A single aspartate sits at the centre of this site, flanked by greasy side chains from neighbouring helices and strands. A binder therefore has to satisfy a negative charge and cover a hydrophobic surface at the same time. The target is a bacterial AraC family transcriptional regulator, and the sequence shown may be only one domain of it. Proteins of this family bind DNA and control transcription.

Target sequence: MILPTKHVRPDRALIGVGAEVIDILKRPMTISGLWDEMRGRRSLHAPNAPIDYQWFILSLDLLFTIGAVDFDRGLVRRAQS

The binder is a nanobody, a single antibody domain that reaches its target mainly through three loops, CDR1, CDR2 and CDR3.

Starting nanobody: QVQLQESGGGLVQAGGSLRLSCAASGTSISSKYAGWYRQAPGKERELVASISVFGLTNYADSVKGRFTISRDNAKNTVYLQMNSLKPEDTAVYYCAVSKGRGTLGNRDNAYWGQGTQVTVSS

Here is the predicted structure of the unmutated complex.
Amino acid sequence: MILPTKHVRPDRALIGVGAEVIDILKRPMTISGLWDEMRGRRSLHAPNAPIDYQWFILSLDLLFTIGAVDFDRGLVRRAQS
Amino acid sequence: QVQLQESGGGLVQAGGSLRLSCAASGTSISSKYAGWYRQAPGKERELVASISVFGLTNYADSVKGRFTISRDNAKNTVYLQMNSLKPEDTAVYYCAVSKGRGTLGNRDNAYWGQGTQVTVSS
Repeated sequence: MILPTKHVRPDRALIGVGAEVIDILKRPMTISGLWDEMRGRRSLHAPNAPIDYQWFILSLDLLFTIGAVDFDRGLVRRAQS
Repeated sequence: QVQLQESGGGLVQAGGSLRLSCAASGTSISSKYAGWYRQAPGKERELVASISVFGLTNYADSVKGRFTISRDNAKNTVYLQMNSLKPEDTAVYYCAVSKGRGTLGNRDNAYWGQGTQVTVSS
């Protein structure tokens, strides 16, 4: 089965998810809280570009790897630099 | 000092199940990639399963649908549930945990356990 979301350019989708994560993180949040907020924003503002949970998690892992977010005691937060 | 201690291996009949555990000490696994590798006699070590910091999993094709990696950050422990075991799953299984923010792709960037033997008889 070929997923229709594969026609969306992956680099644009990932950049968009990462930017939204940073924008949402005004304060530390749980993974589930961040996911709920992101889904809510996408359903209102980009209903034709639904977010996949695996893309969301991949974006978090990449943000963590580059040092843009931290994860401590169950909370995701913007990294201090 | 970081140590990874595998347990739960043993002898099992084909079609059976085992659950491997990897208890970490000296480091927290909560901000780390973790994974299971295996090495059969005369073969190269291969990745079996990995789990990312935020829970994204990856599996070797030979084990998809039969094995499940998970972690319990409160117990500082990584698990591998192995179902529907086959004789070709016979190997020493090694736990790996990343040293920093990166993945497990570079062996020098990971801590390794000493391994636990899994033997699946026909």

Residues are numbered sequentially along each chain shown, not by an antibody scheme. All structures here are models, and whether a mutation helped, hurt or left binding unchanged was also decided by computation, not at the bench.

The central aspartate is the target's D61. In the starting model, the binder's CDR2 surrounded it: S52 hydrogen-bonded to it through its side chain, and V53 and F54 through their backbones. The F54 ring also lay against the target's I31, I57, L60, F64 and F71. From CDR1, S31 touched F64 and hydrogen-bonded to the backbone of F71. From CDR3, R101 formed a salt bridge with the target's D70 and hydrogen-bonded to the backbone of F64 and V69. This nanobody was the first template.

## Round 1: Y33R and S52K

Y33R in CDR1 and S52K in CDR2 were made together. Predicted affinity was about level with the template's, so neither was kept. Y33 had only grazed the target's D61, whereas R33 formed a salt bridge with it and hydrogen-bonded to T65. K52 replaced the serine's hydrogen bond to D61 with a second salt bridge. Meanwhile, F54 lost its backbone hydrogen bond to D61. Perhaps the new charge pairs only made up for what was lost, since both drew on the same acid.

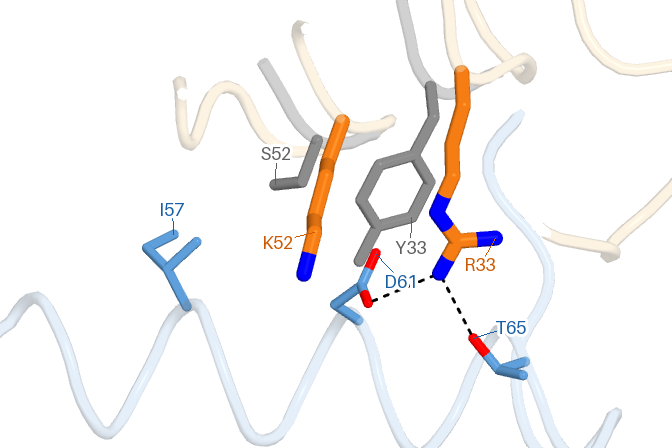
Y33R and S52K beside the target's I57, D61 and T65, with the old side chains in gray, the new ones in orange and the target's residues in blue. These views use one predicted model apiece and draw its polar contacts as dashes; the text counts only contacts that most of the models share.

## Round 2: K32R and Y33F

Two CDR1 neighbours changed here, K32R and Y33F. The model judged the pair more likely to bind, and both mutations entered the template. The contacts say little about why. Position 32 had no steady contact with the target before or after. Y33 had brushed D61, and F33 brushed D61 and T65. Tyrosine's hydroxyl had made no hydrogen bond to the target in the template, so removing it may have cost little. The pair's gain cannot be divided between the two.

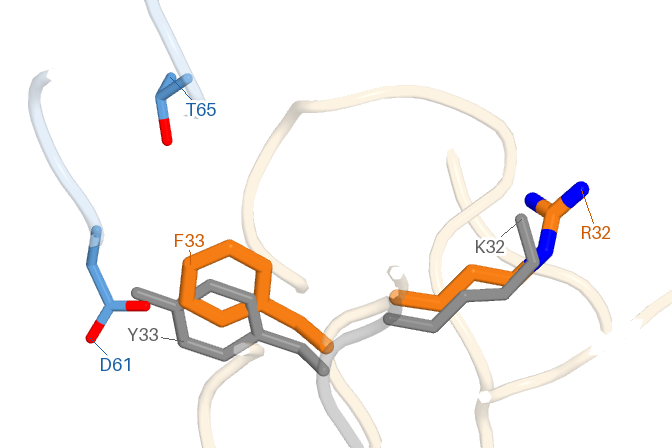
Y33F and K32R, with the target's D61 and T65.

## Round 3: S52T and F54L

Within CDR2, S52T was combined with F54L. Predicted affinity decreased sharply, and the template stayed as it was. T52 kept the hydrogen bond to the target's D61 and touched it more closely. L54 still reached I31, I57, L60, D61 and F71 and kept its backbone hydrogen bond, but it no longer touched F64. A plausible reading is that leucine, lacking an aromatic ring, covered the hydrophobic surface less well, though this pair alone could not rule out a cost from T52.

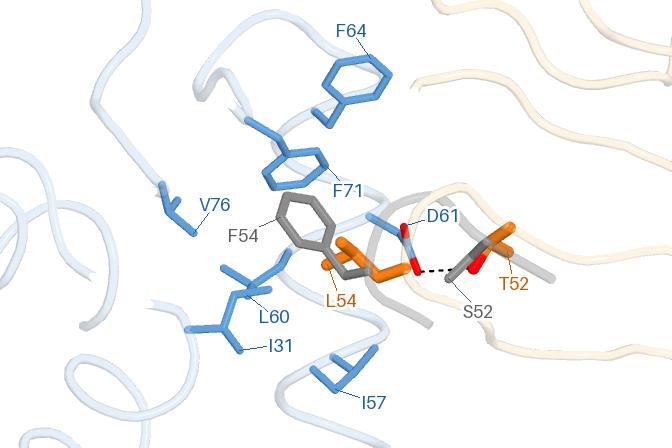
F54L and S52T, with the target's I31, I57, L60, D61, F64, F71 and V76.

## Round 4: S30N and S31F

S30N and S31F altered adjacent CDR1 residues. By the model, the double mutant was far less likely to bind, and it was dropped. In the template, S30 skimmed the target's F71 and S31 rested against F64. With both changed, the nanobody could no longer be placed reliably on the target, so there are no new contacts to interpret. Both replacements are larger than serine, and crowding is one possible cause, but the round cannot say which mutation did the harm.

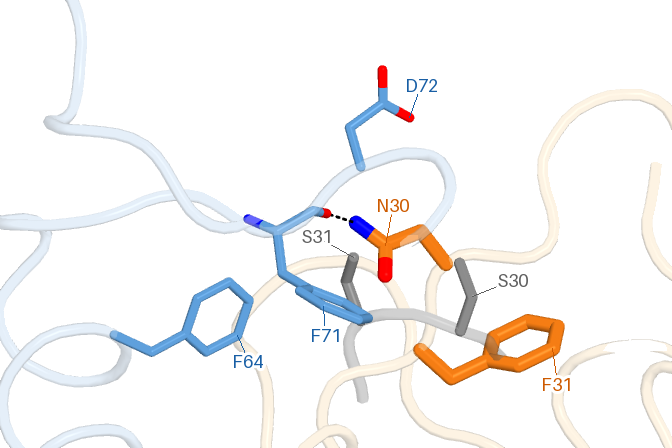
S30N and S31F, with the target's F64, F71 and D72.

## Round 5: F54L and L56V

This round paired F54L with L56V, both in CDR2. The prediction was much weaker binding, and the template was retained. F54 had covered I31, I57, L60, F64 and F71 on the target while its backbone held D61, and L56 had rested on L58. The variant had no dependable placement, so neither new side chain can be assigned a contact. Both mutations shrink a hydrophobic side chain, which may have left the greasy surface less well covered. Their separate effects remained unknown.

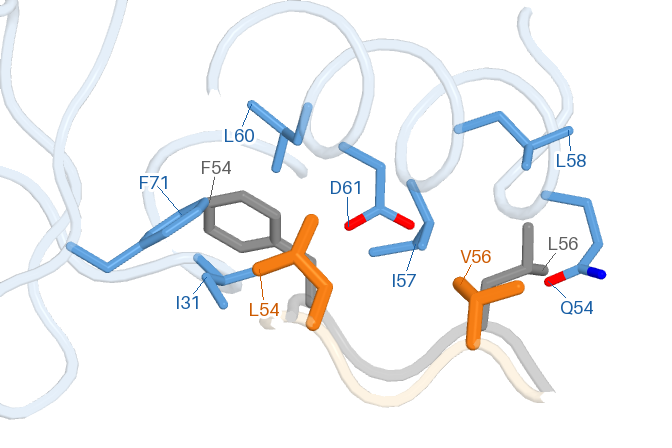
F54L and L56V, with the target's I31, Q54, I57, L58, L60, D61 and F71.

## Round 6: S52G and L56S

S52G removed a side chain from CDR2, while L56S exchanged a greasy one for a small polar one. Predicted affinity increased, and both mutations were carried forward. G52 gave up the serine's hydrogen bond to D61 and merely skirted that residue. S56, however, hydrogen-bonded to D61 through both side chain and backbone, and it touched I57 and L58 too. F54 let go of I57. It seems likely that a small hydroxyl-bearing residue suited the space beside the acid, but the benefit belongs to the pair.

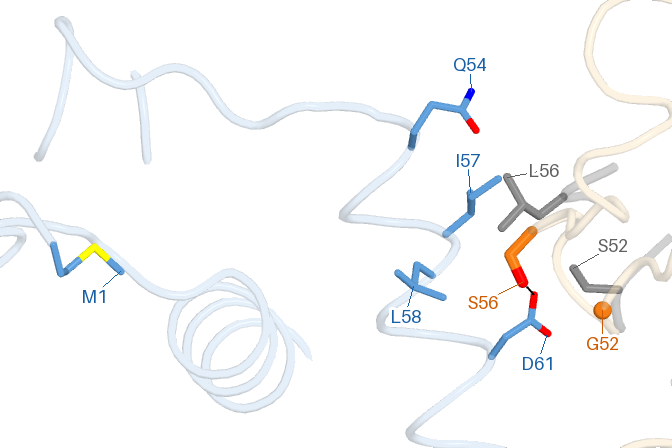
L56S and S52G, with the target's M1, Q54, I57, L58 and D61.

## Round 7: S56L and R101E

S56L put leucine back in CDR2, and R101E reversed a charge in CDR3. The double mutant was much less likely to bind, by the model, and was rejected. The template's S56 held D61 with two hydrogen bonds. Its R101 bridged to D70, hydrogen-bonded to the backbone of F64 and V69, and lay against F64 and G67. The variant had no trustworthy placement. A glutamate near the target's D70 would be expected to repel it, a likely contributor, although S56L changed at the same time.

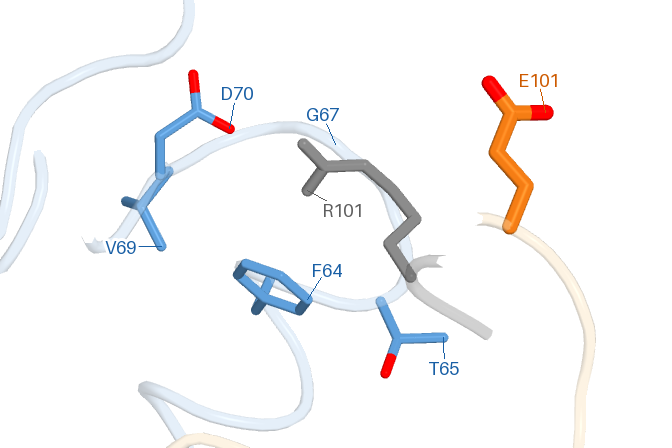
R101E laid onto the earlier design's pose, with the target's F64, T65, G67, V69 and D70.

## Round 8: S31V and S56Y

S31V in CDR1 was tested with S56Y in CDR2. Predicted affinity held steady, so the template did not change. V31 sat more firmly against the target's F64 and F71 than S31 had. Y56 stayed in contact with I57 and L58 and kept the backbone hydrogen bond to D61, but lost the one made by serine's side chain. F54 regained I57. The added hydrophobic contact may have offset the lost polar one, leaving no net gain.

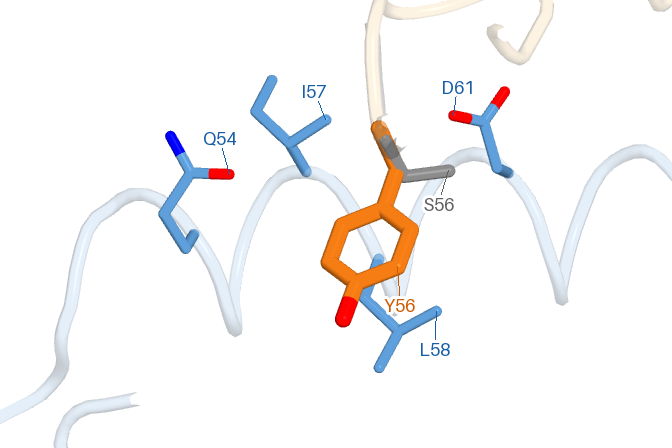
S56Y, with the target's Q54, I57, L58 and D61.

## Round 9: F54L

F54L was now tried on its own. Predicted affinity fell steeply, and the phenylalanine stayed. In this template, F54 reached I31, L60, D61, F64, V69, F71 and V76. L54 kept I31, L60, D61, F71 and the backbone hydrogen bond to D61, but lost F64, V69 and V76. F33 moved into closer contact with T65, evidently without making up the difference. With nothing else mutated, the loss can be assigned to this swap, probably because leucine lacks the breadth of an aromatic ring.

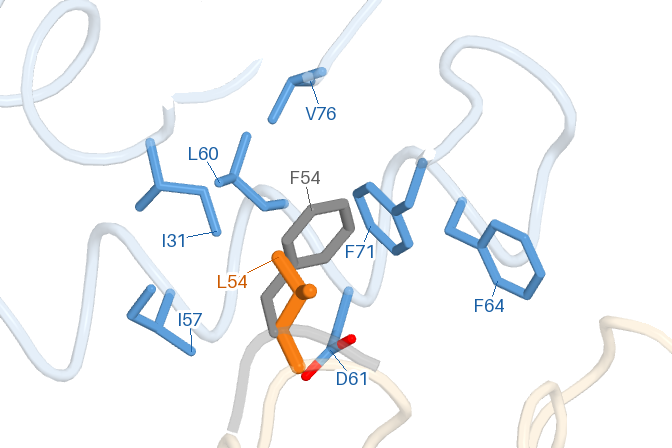
F54L, with the target's I31, I57, L60, D61, F64, F71 and V76.

## Round 10: F33Y and F54L

F33Y restored the original tyrosine in CDR1, alongside F54L. The pair was far less likely to bind, by the model, and the template stood. Y33 kept its contact with D61 and added a hydrogen bond to the target's T65. L54 held I31, L60, D61, F64 and F71, but not V69 or V76. The extra polar contact evidently did not rescue the design, which fits a need for the aromatic ring at position 54. What F33Y would do alone was not shown.

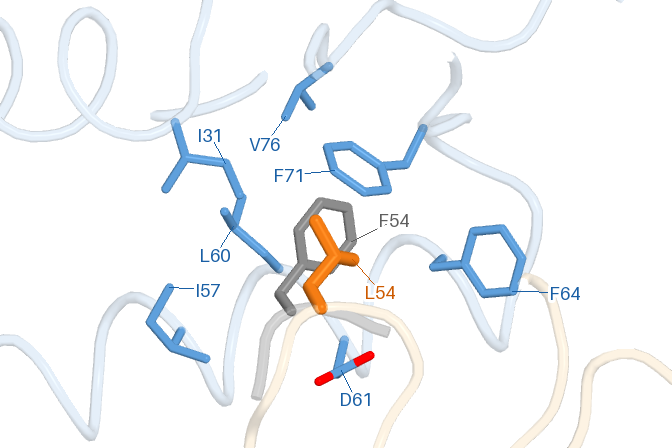
F54L from the F33Y and F54L pair, with the target's I31, I57, L60, D61, F64, F71 and V76.

## Round 11: F54I

The next mutation was F54I, a branched side chain in place of the ring. Predicted affinity dropped by a large margin, and the mutation was discarded. I54 touched I57, L60, D61 and F71 and preserved the backbone hydrogen bond to D61. It lost I31, F64, V69 and V76. Isoleucine is hydrophobic too, so greasiness alone seems not to have been enough; its smaller, non-aromatic side chain probably covered too little of the site.

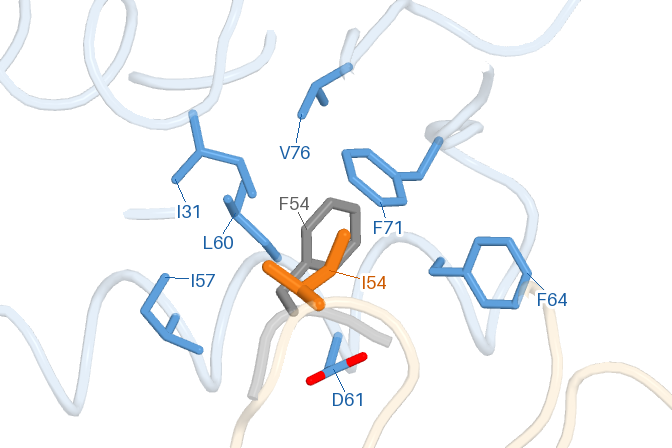
F54I, with the target's I31, I57, L60, D61, F64, F71 and V76.

## Round 12: R101M

R101M replaced the CDR3 arginine with an uncharged side chain. The model made this variant far less likely to bind, and R101 was retained. The arginine had paired with D70, hydrogen-bonded to the backbone of F64 and V69, and rested on F64 and G67. M101 only skimmed F64 and D70. F33 gained contact with F64, but that was no substitute. Methionine has neither the positive charge nor the hydrogen-bonding groups of arginine, which probably explains the loss.

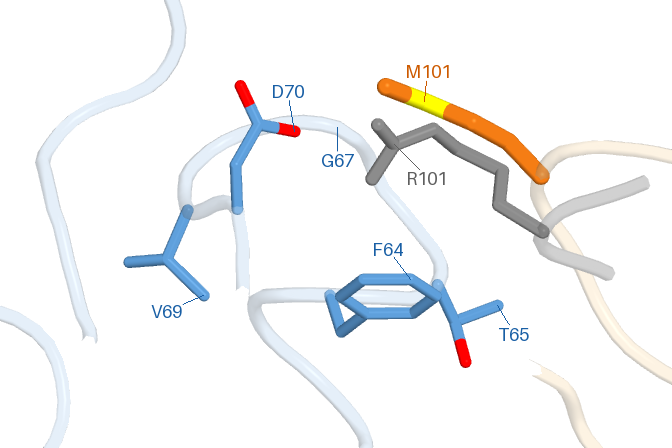
R101M, with the target's F64, T65, G67, V69 and D70.

## Round 13: S31N and S56G

S31N and S56G came as a pair, one in CDR1 and the other in CDR2. Predicted affinity decreased, and neither was adopted. N31 made fuller contact with F64 than S31 had. G56 kept only the backbone hydrogen bond to D61, losing the side-chain hydrogen bond and the contacts with I57 and L58. F54 picked up I57. The missing side chain at 56 is a reasonable suspect, but S31N may have contributed.

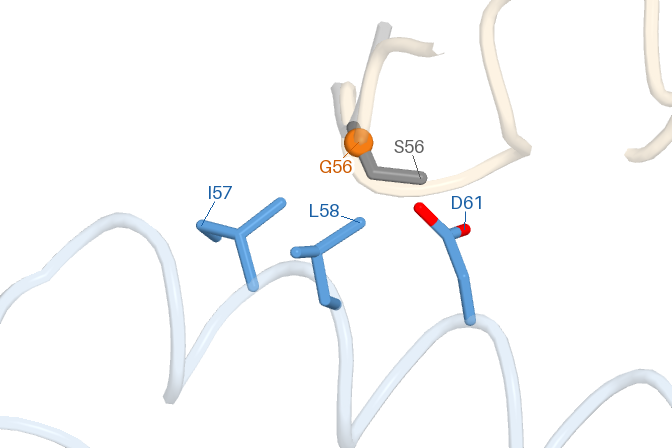
S56G, with the target's I57, L58 and D61.

## Round 14: A110L

A110L enlarged a hydrophobic side chain in CDR3. The variant was more likely to bind, by the model, and L110 joined the template. Neither A110 nor L110 had a steady contact with the target. The only gain at the interface was closer contact between F33 and T65, too little to account for the result. Leucine might help by filling space within the nanobody itself, but the contacts neither show nor exclude this.

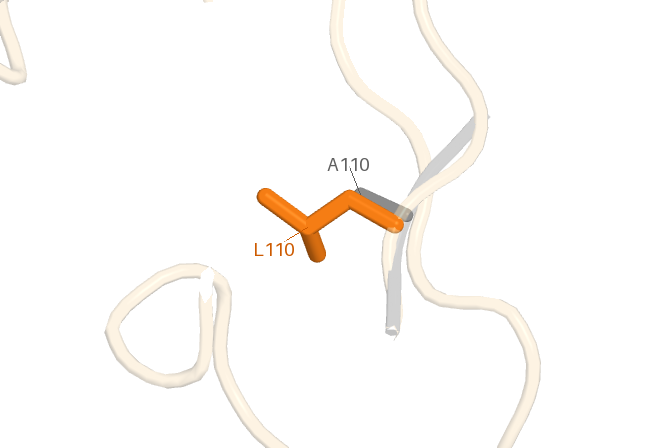
A110L, with no target residue close enough to be drawn.

## Round 15: F54V

F54V tested a still smaller hydrophobic residue in CDR2. The expected affinity was far lower, and the template kept F54. V54 touched I31, I57, L60, D61 and F71, with the backbone hydrogen bond to D61 intact. It lost F64, V69 and V76. R101 gained a contact with T65, without evident compensation. Valine is smaller than phenylalanine and has no ring, so reduced coverage is again the likeliest reason.

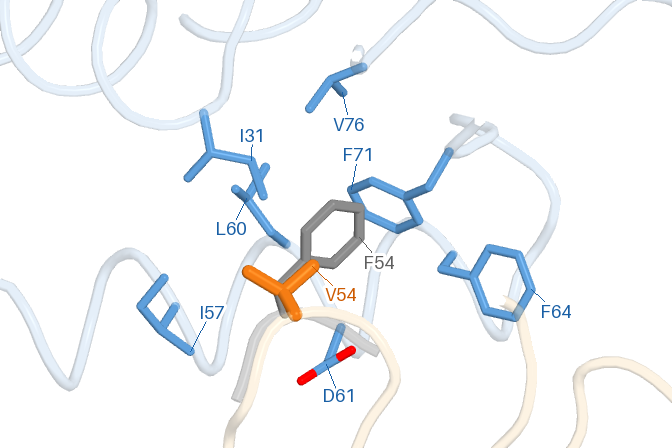
F54V, with the target's I31, I57, L60, D61, F64, F71 and V76.

## Round 16: S56L

S56L was made alone this time. Predicted affinity decreased, though not drastically, and S56 stayed. L56 still touched L58 and D61 and kept the backbone hydrogen bond to D61. Gone were the side-chain hydrogen bond to D61 and the contact with I57. Leucine cannot form that hydrogen bond, which probably accounts for the drop. This single swap also supports the view that S56 was useful when it arrived with G52.

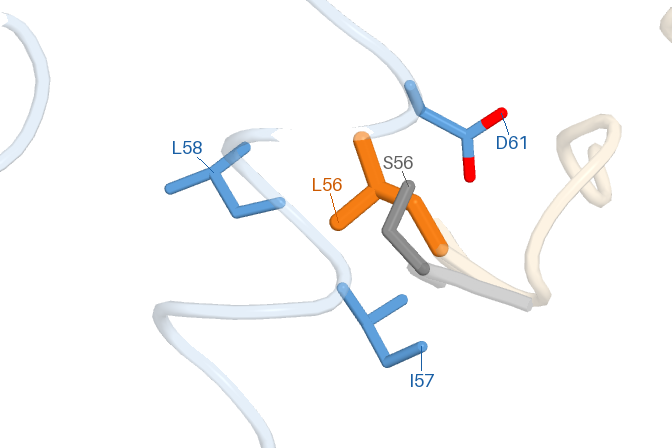
S56L, with the target's I57, L58 and D61.

## Where the template ended

The best design overall was the template from round 14, carrying K32R, Y33F, S52G, L56S and A110L. By the model, it was far more likely to bind than the starting nanobody.

Final nanobody: QVQLQESGGGLVQAGGSLRLSCAASGTSISSRFAGWYRQAPGKERELVASIGVFGSTNYADSVKGRFTISRDNAKNTVYLQMNSLKPEDTAVYYCAVSKGRGTLGNRDNLYWGQGTQVTVSS

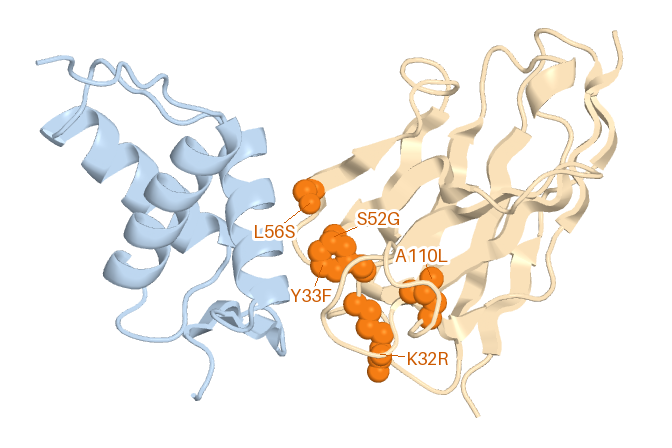
The whole final complex, with the target in pale blue, the binder in pale orange and the side chains that differ from the start as orange spheres.

## What this target wants from a binder

The predictions favor a broad aromatic side chain at binder position 54, over the hydrophobic patch formed by the target's I31, L60, F64, V69, F71 and V76. Leucine, isoleucine and valine each failed there alone by a large margin, even with the backbone hydrogen bond to D61 intact. Smaller aliphatic residues are best avoided.

Position 101 favors arginine, whose charge and hydrogen bonds suit D70 and the nearby backbone. Methionine alone was far worse, and glutamate was as well, though it was tested alongside S56L.

Beside D61, position 56 favors serine, a small side chain that can hydrogen-bond. Leucine alone was worse. Glycine was worse together with S31N, and tyrosine held level together with S31V.

The remaining positions call for more caution. At 31, serine was never beaten: valine was level, while asparagine and phenylalanine appeared only in losing pairs. Phenylalanine at 33 and glycine at 52 belong to successful pairs, so their own contributions are unresolved, as is that of R32. Extra positive charge around D61, from R33 and K52 together, brought no predicted gain. L110 helped by itself without touching the target, a reminder that not every useful mutation lies at the interface. V53 and G55, which also hydrogen-bond to D61 through their backbones, were never varied, so keeping them is the cautious choice.